Q: How does a small helical binder cover a long, greasy site that is interrupted and bordered by charged side chains? The target is a bacterial STAS/SEC14 domain-containing protein, and the design is a 65-residue minibinder.

Target sequence: MEWEIKIIEGNRYLEVTTAGVADKDRSLQMAKAIKDTMRQNRITRALIDHRGLSGVSGEIVDIYNRPKLLRFIGLILRIRIAEVVKAEHTDHFKFFETVCFNQGIQLSVFRKKDDAITWLLG

Starting binder: NNMSEEARKEIESFSKELQSMIDKVVEKAEEADDDDEEKIVDIMYDIIEVIILMVMLLKMILENQ

The two are predicted to dock like this:
Amino acid sequence: MEWEIKIIEGNRYLEVTTAGVADKDRSLQMAKAIKDTMRQNRITRALIDHRGLSGVSGEIVDIYNRPKLLRFIGLILRIRIAEVVKAEHTDHFKFFETVCFNQGIQLSVFRKKDDAITWLLG
Amino acid sequence: NNMSEEARKEIESFSKELQSMIDKVVEKAEEADDDDEEKIVDIMYDIIEVIILMVMLLKMILENQ
């Protein structure tokens, strides 16, 4: 798995493009790199384009039920994550969008990058 | 087959790592004073890291048939 990180429009959002096959160790490295870049530049919005990433599917992780994080809802509302995925994956991600929305997490899934950018900047 | 078994083991290992990271974020949140601004900002970025990893794990799970 490979990725490229760009800072867009004077640090308004981070753009990440991914390619190859998803795996744990590279995913951990990528997430840390994104977090560190966002923190250093004081960015809270990211577009992550996964259309070049191939991988595998299965069951949903049970981590959304963490009520203690609600104490930070004001900070969580500053976060926006736009995920761009292949069309065949959008239905699977819609449940995850709903879970994020119910927790106050602004995460949305798109088929088209332009739609993701419009939402991310809106 | 062996490819599917390897994917399942990697997903399980990833899920355990992610759960450990979430538990650590919750511990930080329990210990944080409301006026410790640097720690609160650190927690926000730790939450971003967790969100990104949840999406990656979900994508790996959903694409593994």

A: The binder's second helix lays nonpolar side chains along the site, while its first adds a mixture of polar and nonpolar contacts. Every structure and outcome here is a computed view of that interface, with nothing measured in a laboratory.

Q: What does p.Glu49Met do to the binder? Its Glu49 touches target Ala31 and forms a salt bridge with target Lys35.

A: Predicted affinity is about level with the reference, meaning the best design so far, here the starting one. Methionine lies against target Ala31, Lys32 and Lys35, so packing may compensate for the lost charge pair.

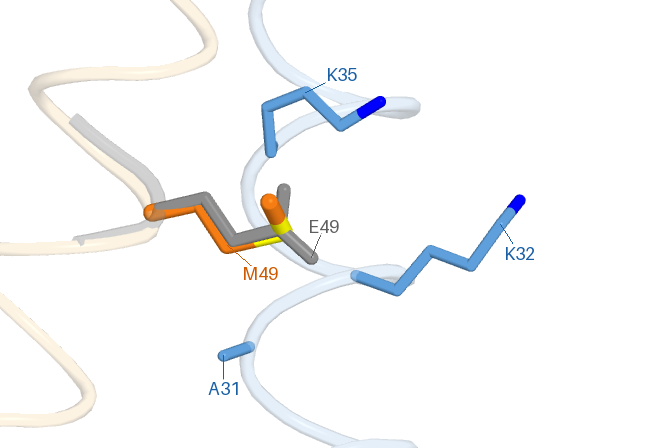
The p.Glu49Met swap beside target Ala31, Lys32 and Lys35, with the old side chain gray, the new one orange and target residues blue. The close-ups each come from a single predicted structure, whose polar contacts are dashed; some don't hold up in repeat predictions, and the text doesn't count them.

Q: And p.Glu63Gln, where the second helix ends against target Gly55?

A: Predicted affinity holds steady. Glutamine hydrogen-bonds to the backbone of target Ala22, apparently an even trade.

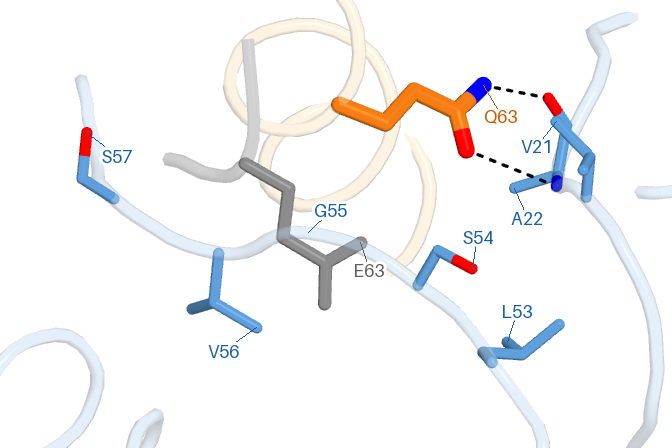
The p.Glu63Gln swap near target Ala22 and Gly55.

Q: What about p.Glu17Gln + p.Val26Ile + p.Ala29Leu + p.Asp42Glu? In order, the old residues meet target Leu28; Lys68 and Leu69; Arg71 and Phe72; and Arg39.

A: There is no real change in predicted affinity. Binder Gln17 gains a hydrogen bond to target Lys24, Leu29 keeps target Phe72, and Ile26 only grazes target Lys68. Binder Glu42 loses the salt bridge to target Arg39, which suggests that pair is dispensable.

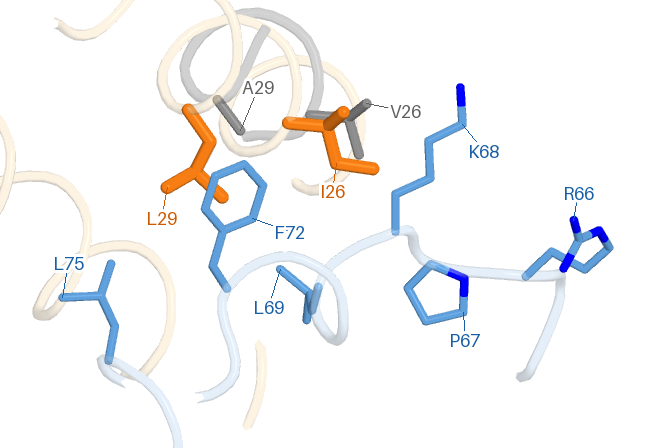
The p.Ala29Leu and p.Val26Ile swaps near target Lys68, Leu69 and Phe72.

Q: How does p.Asp42Tyr + p.Ile43Met + p.Tyr45Glu + p.Glu63Gln fare? Binder Asp42, Ile43 and Glu63 meet target Arg39, Phe72 and Gly55, respectively. Binder Tyr45 rests on target Lys35, Met38 and Arg39 and hydrogen-bonds to the target's Ile43 backbone.

A: Predicted affinity decreases sharply, and the binder cannot be placed reliably. Replacing a well-packed aromatic ring with a charge is a plausible cause, but the four swaps cannot be separated.

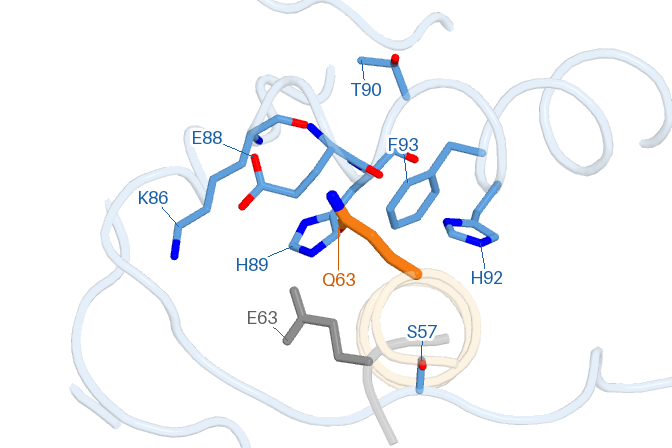
The p.Glu63Gln swap, with the mutant laid onto the reference's pose, near target Ser57, His89 and His92.

Q: What if p.Glu49Leu replaces the glutamate paired with target Lys35?

A: Predicted affinity stays much the same. Leucine covers target Ala31 and Lys35, probably using the hydrocarbon stem of the lysine as a packing surface.

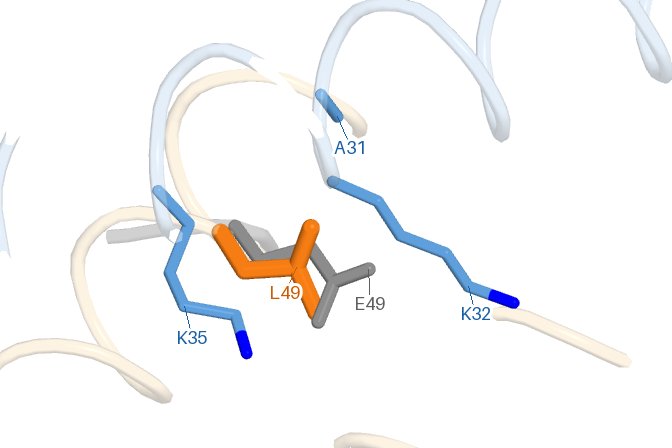
The p.Glu49Leu swap beside target Ala31, Lys32 and Lys35.

Q: And a ring in place of that same salt-bridging glutamate, p.Glu49Phe?

A: Again predicted affinity hardly moves. Phenylalanine contacts target Ala31, Lys32 and Lys35. The position seems to accept several shapes without preferring any.

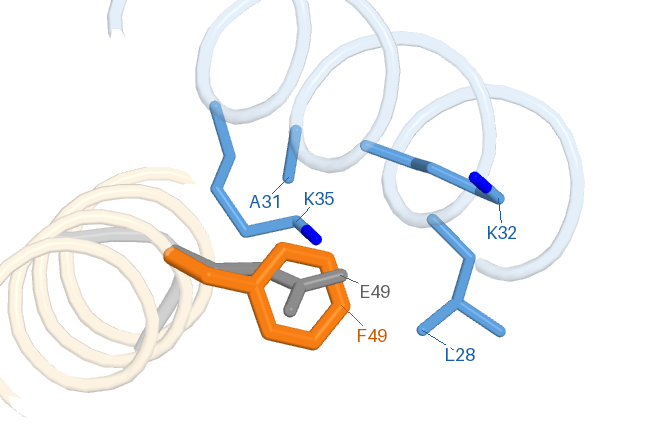
The p.Glu49Phe swap beside target Leu28, Ala31, Lys32 and Lys35.

Q: Binder Ile48 sits against target Met38 and Ile79. What follows from p.Ile48Gln?

A: Predicted affinity decreases, and no trustworthy arrangement of the complex emerges. An amide among these nonpolar neighbours probably gives up water without finding replacement hydrogen bonds.

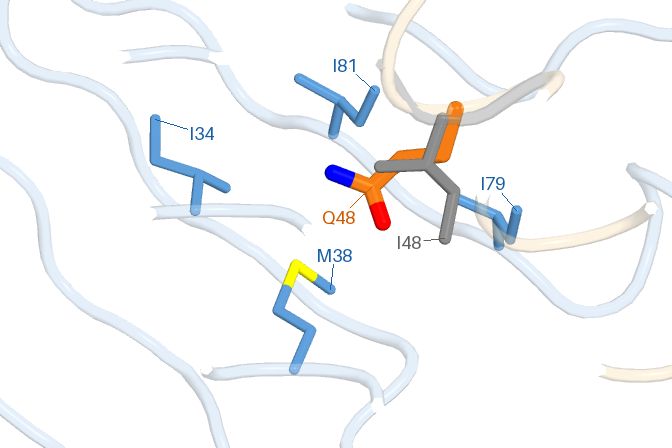
The p.Ile48Gln swap among target Ile34, Met38, Ile79 and Ile81.

Q: What about p.Glu10Asp + p.Glu30Ser + p.Tyr45Ala + p.Met60Arg? In order, the old residues meet target Asp23 and Lys24; Lys68; the patch around Met38; and Ala22 and Asp23.

A: This mutant shows a large decrease in predicted affinity, with no dependable placement from which to read contacts. Binder Tyr45 is again missing, which is suggestive, although the other swaps may contribute.

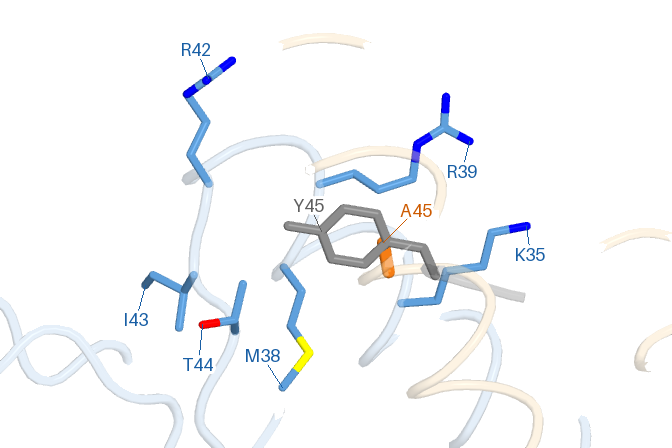
The p.Tyr45Ala swap near target Lys35, Met38, Arg39 and Ile43.

Q: And p.Ser13His + p.Ile22Leu + p.Ile47Met + p.Leu58Gln? These positions touch target Lys24; Ile63 and Arg66; Ile76; and Phe93 and Phe96.

A: Predicted affinity is essentially unchanged. Binder His13 has no lasting partner, while Leu22 and Met47 reach target Leu69. Binder Gln58 keeps both rings and hydrogen-bonds to target His92. Gains and losses may cancel.

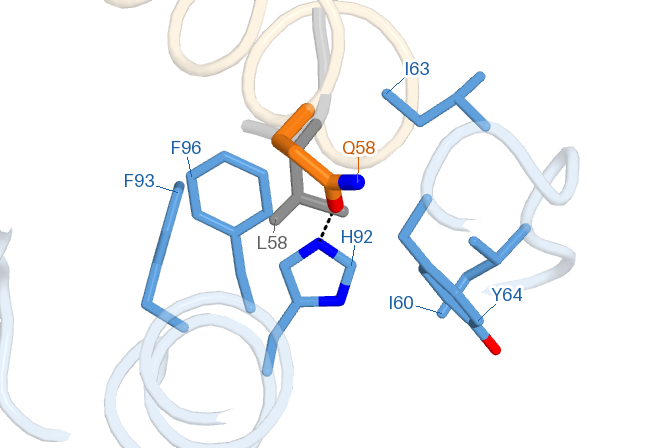
The p.Leu58Gln swap near target His92, Phe93 and Phe96.

Q: What does p.Leu58Asp do alone, given that the leucine lies on target Phe93 and Phe96?

A: Predicted affinity increases greatly, and this mutant becomes the reference. Aspartate keeps only target Phe96, while binder Ile22, Val26 and Ile43 pick up target Pro67, Phe72 and Leu75, respectively. The local contacts do not explain the gain, though the distant changes suggest that the interface settles differently.

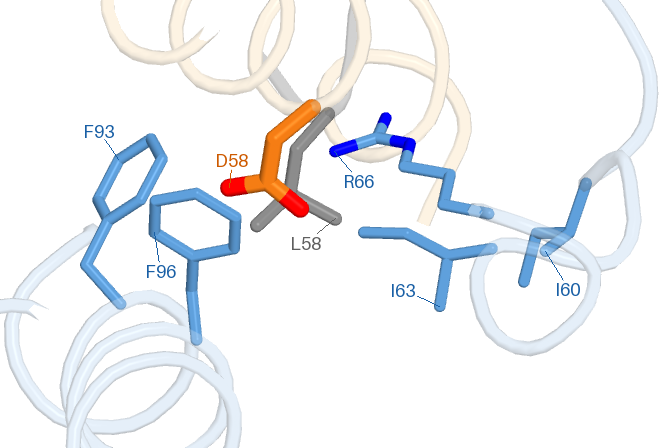
The p.Leu58Asp swap near target Arg66, Phe93 and Phe96.

Q: On that background, what about p.Tyr45Lys? The tyrosine still meets target Lys35, Met38, Arg39 and the Ile43 backbone.

A: Predicted affinity decreases steeply, leaving the binder's position uncertain. This single swap shows that the position matters. Lysine probably cannot replace the ring's broad packing, and it brings positive charge to an already positive patch.

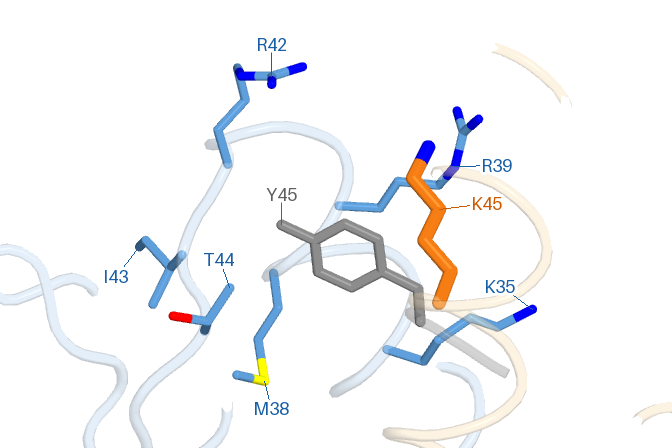
The p.Tyr45Lys swap, with the mutant laid onto the reference's pose, near target Lys35, Met38 and Arg39.

Q: Binder Glu17 now forms a salt bridge with target Lys24 and touches target Leu28. What of p.Glu17Ile?

A: It makes little difference to predicted affinity. Isoleucine keeps target Leu28, so the lost charge pair seems to contribute little on balance.

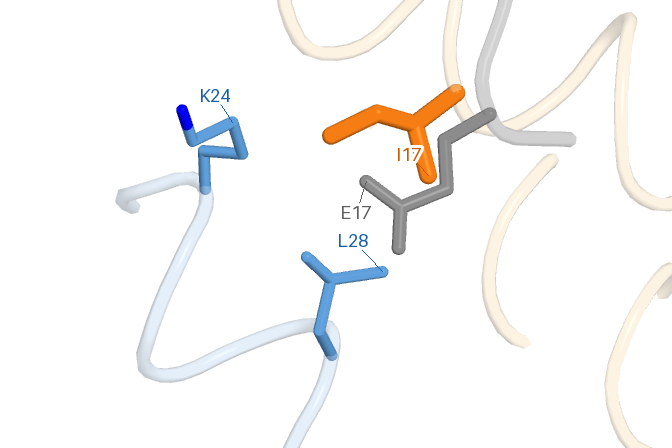
The p.Glu17Ile swap beside target Lys24 and Leu28.

Q: And p.Glu10Met? The glutamate hydrogen-bonds to the backbone of target Lys24 and sits near the like charge of target Asp23.

A: Predicted affinity remains comparable. Methionine touches target Asp23, Lys24 and Val56. Relief from repulsion may be offset by the missing hydrogen bond.

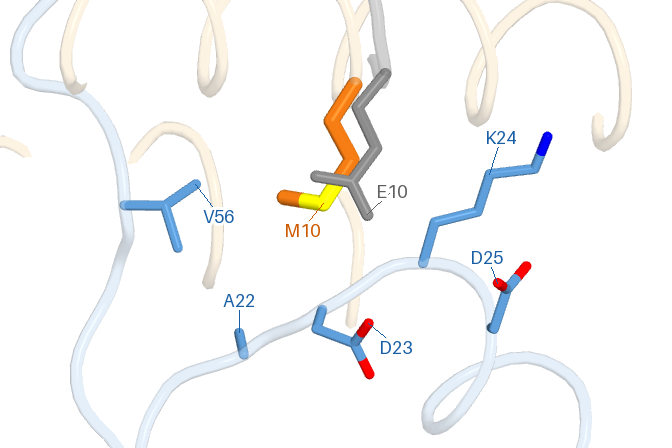
The p.Glu10Met swap near target Asp23, Lys24 and Val56.

Q: Binder Leu18 has no consistent target partner. What happens with p.Leu18Met?

A: Predicted affinity is about the same. Methionine merely brushes target Asn65 and Pro67, probably too lightly to matter.

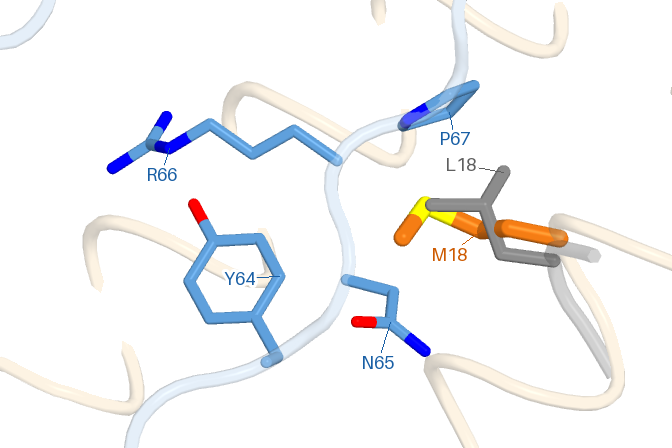
The p.Leu18Met swap near target Asn65 and Pro67.

Q: How about p.Ser13Ala + p.Ile22Val + p.Ile40Pro + p.Asp58Leu? The old residues meet target Lys24, Pro67, Leu75 and Phe96, respectively.

A: A large decrease in predicted affinity follows. Binder Ala13 touches target Lys24 without the hydrogen bond, Val22 shifts to target Arg66, Pro40 to target Phe72, and Leu58 covers target Ile60, Phe93 and Phe96. Undoing the favourable aspartate and putting proline in a helix are both plausible costs, but neither is isolated here.

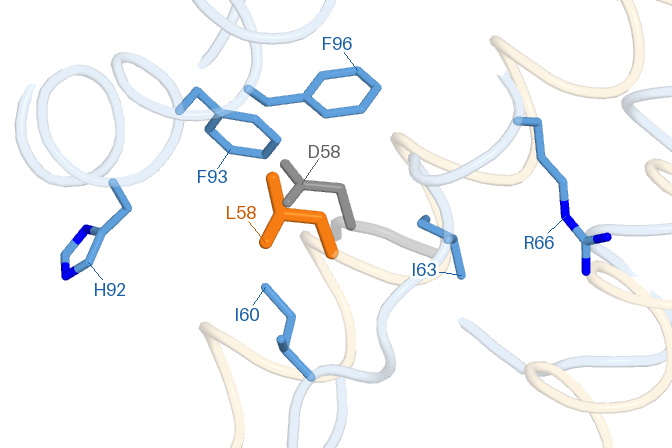
The p.Asp58Leu swap near target Ile60, Phe93 and Phe96.

Q: And p.Glu10Tyr + p.Glu49Met + p.Ile51Leu + p.Lys59Phe? These positions touch target Asp23 and Lys24; Ala31 and Lys35; Ile79, Ile81 and Ile105; and His50, Leu53 and Phe93.

A: Predicted affinity increases, and all four swaps join Asp58 in the new reference. Binder Tyr10 hydrogen-bonds to target Asp23 and the Lys24 backbone, Met49 adds target Lys32, and Leu51 trades target Ile79 for Leu69. Binder Phe59 keeps the lysine's neighbours and adds target Val85.

A ring may suit that largely nonpolar pocket better than a charge, and tyrosine may relieve repulsion while preserving hydrogen bonding. No one swap can take the credit, and p.Glu49Met alone is neutral on the starting design.

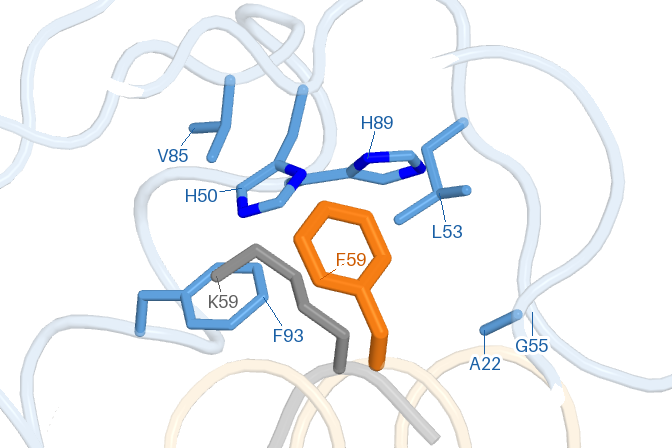
The p.Lys59Phe swap among target His50, Leu53, Val85 and Phe93.

Q: What about p.Ser15Phe + p.Gln19Met + p.Val55Leu + p.Asp58Gln? Binder Ser15 and Gln19 hydrogen-bond to the target backbone at Asn65 and Lys68, and binder Val55 touches target Glu83 and Phe96. Binder Asp58 now forms a salt bridge with target Arg66 and meets target His92 and Phe93.

A: Predicted affinity decreases. Binder Phe15 finds target Val61, Met19 skims target Arg66, and Leu55 adds target Phe93 and Leu107. Binder Gln58 hydrogen-bonds with target His92 and, backbone to backbone, Ser57. These contacts may not repay the lost salt bridge and first-helix hydrogen bonds.

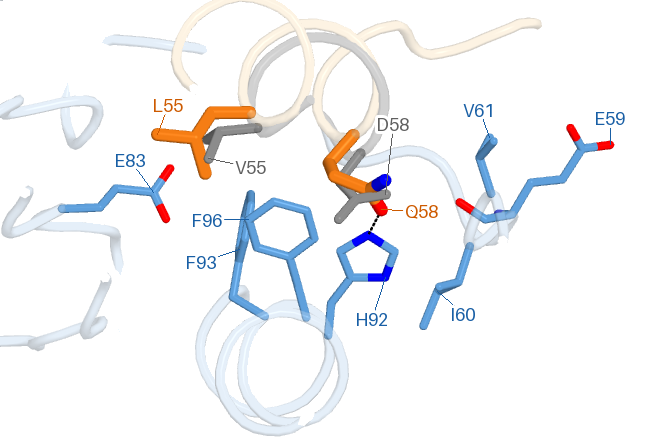
The p.Val55Leu and p.Asp58Gln swaps near target Glu83, His92, Phe93 and Phe96.

Q: And p.Arg8Leu + p.Ile47Phe + p.Met54Ala + p.Glu63Asp? Binder Arg8 grazes target Val61. The others meet target Phe72, Ile76 and Ile79; Pro67, Leu69 and Phe96; and Gly55 and Val56.

A: Predicted affinity decreases greatly. Binder Leu8 has no steady partner, Phe47 shifts to target Leu69 and Ile105, Ala54 keeps only target Phe96, and Asp63 scarcely reaches target Ser57. Adding bulk at one central position while removing it at another may spoil the fit, though the individual effects are unresolved.

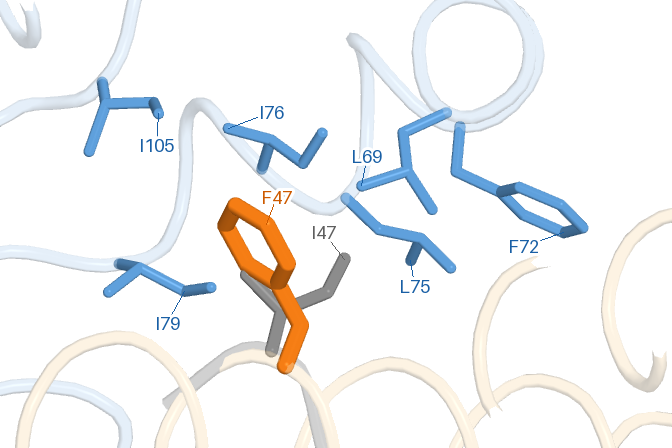
The p.Ile47Phe swap near target Leu69, Phe72, Ile76, Ile79 and Ile105.

Q: Which design comes out best overall?

A: It is the one carrying p.Glu10Tyr + p.Glu49Met + p.Ile51Leu + p.Leu58Asp + p.Lys59Phe. Its predicted affinity is far above the start's, and its interface is modelled with confidence.

Final binder: NNMSEEARKYIESFSKELQSMIDKVVEKAEEADDDDEEKIVDIMYDIIMVLILMVMLDFMILENQ

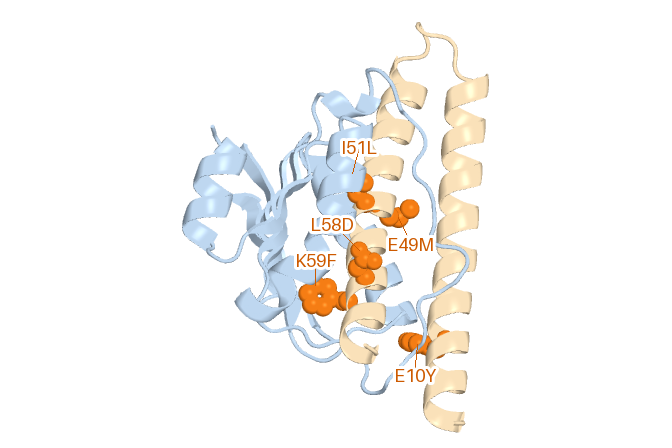
The whole final complex, with the target pale blue, the binder pale orange and side chains that differ from the start as orange spheres.

Q: So what does this target want from a binder?

A: The predictions favour a nonpolar face on the binder's second helix, built from Ile47, Ile48, Leu51, Ile52, Met54, Val55 and Met56, though most of these are not varied alone. The clearest evidence supports three binder residues: Tyr45, offering a ring and a hydrogen bond near target Met38; nonpolar Ile48; and Asp58 in place of leucine, which pairs with target Arg66 in the final model. Binder Tyr10 and Phe59 are favoured as part of a group, while binder positions 17, 18, 49 and 63 tolerate the single swaps tried.

The predictions disfavour lysine at binder position 45 and glutamine at 48. With less certainty, because the swaps come in groups, they also argue against other replacements of Tyr45, giving up Asp58, proline at 40, and combining a ring at 47 with alanine at 54.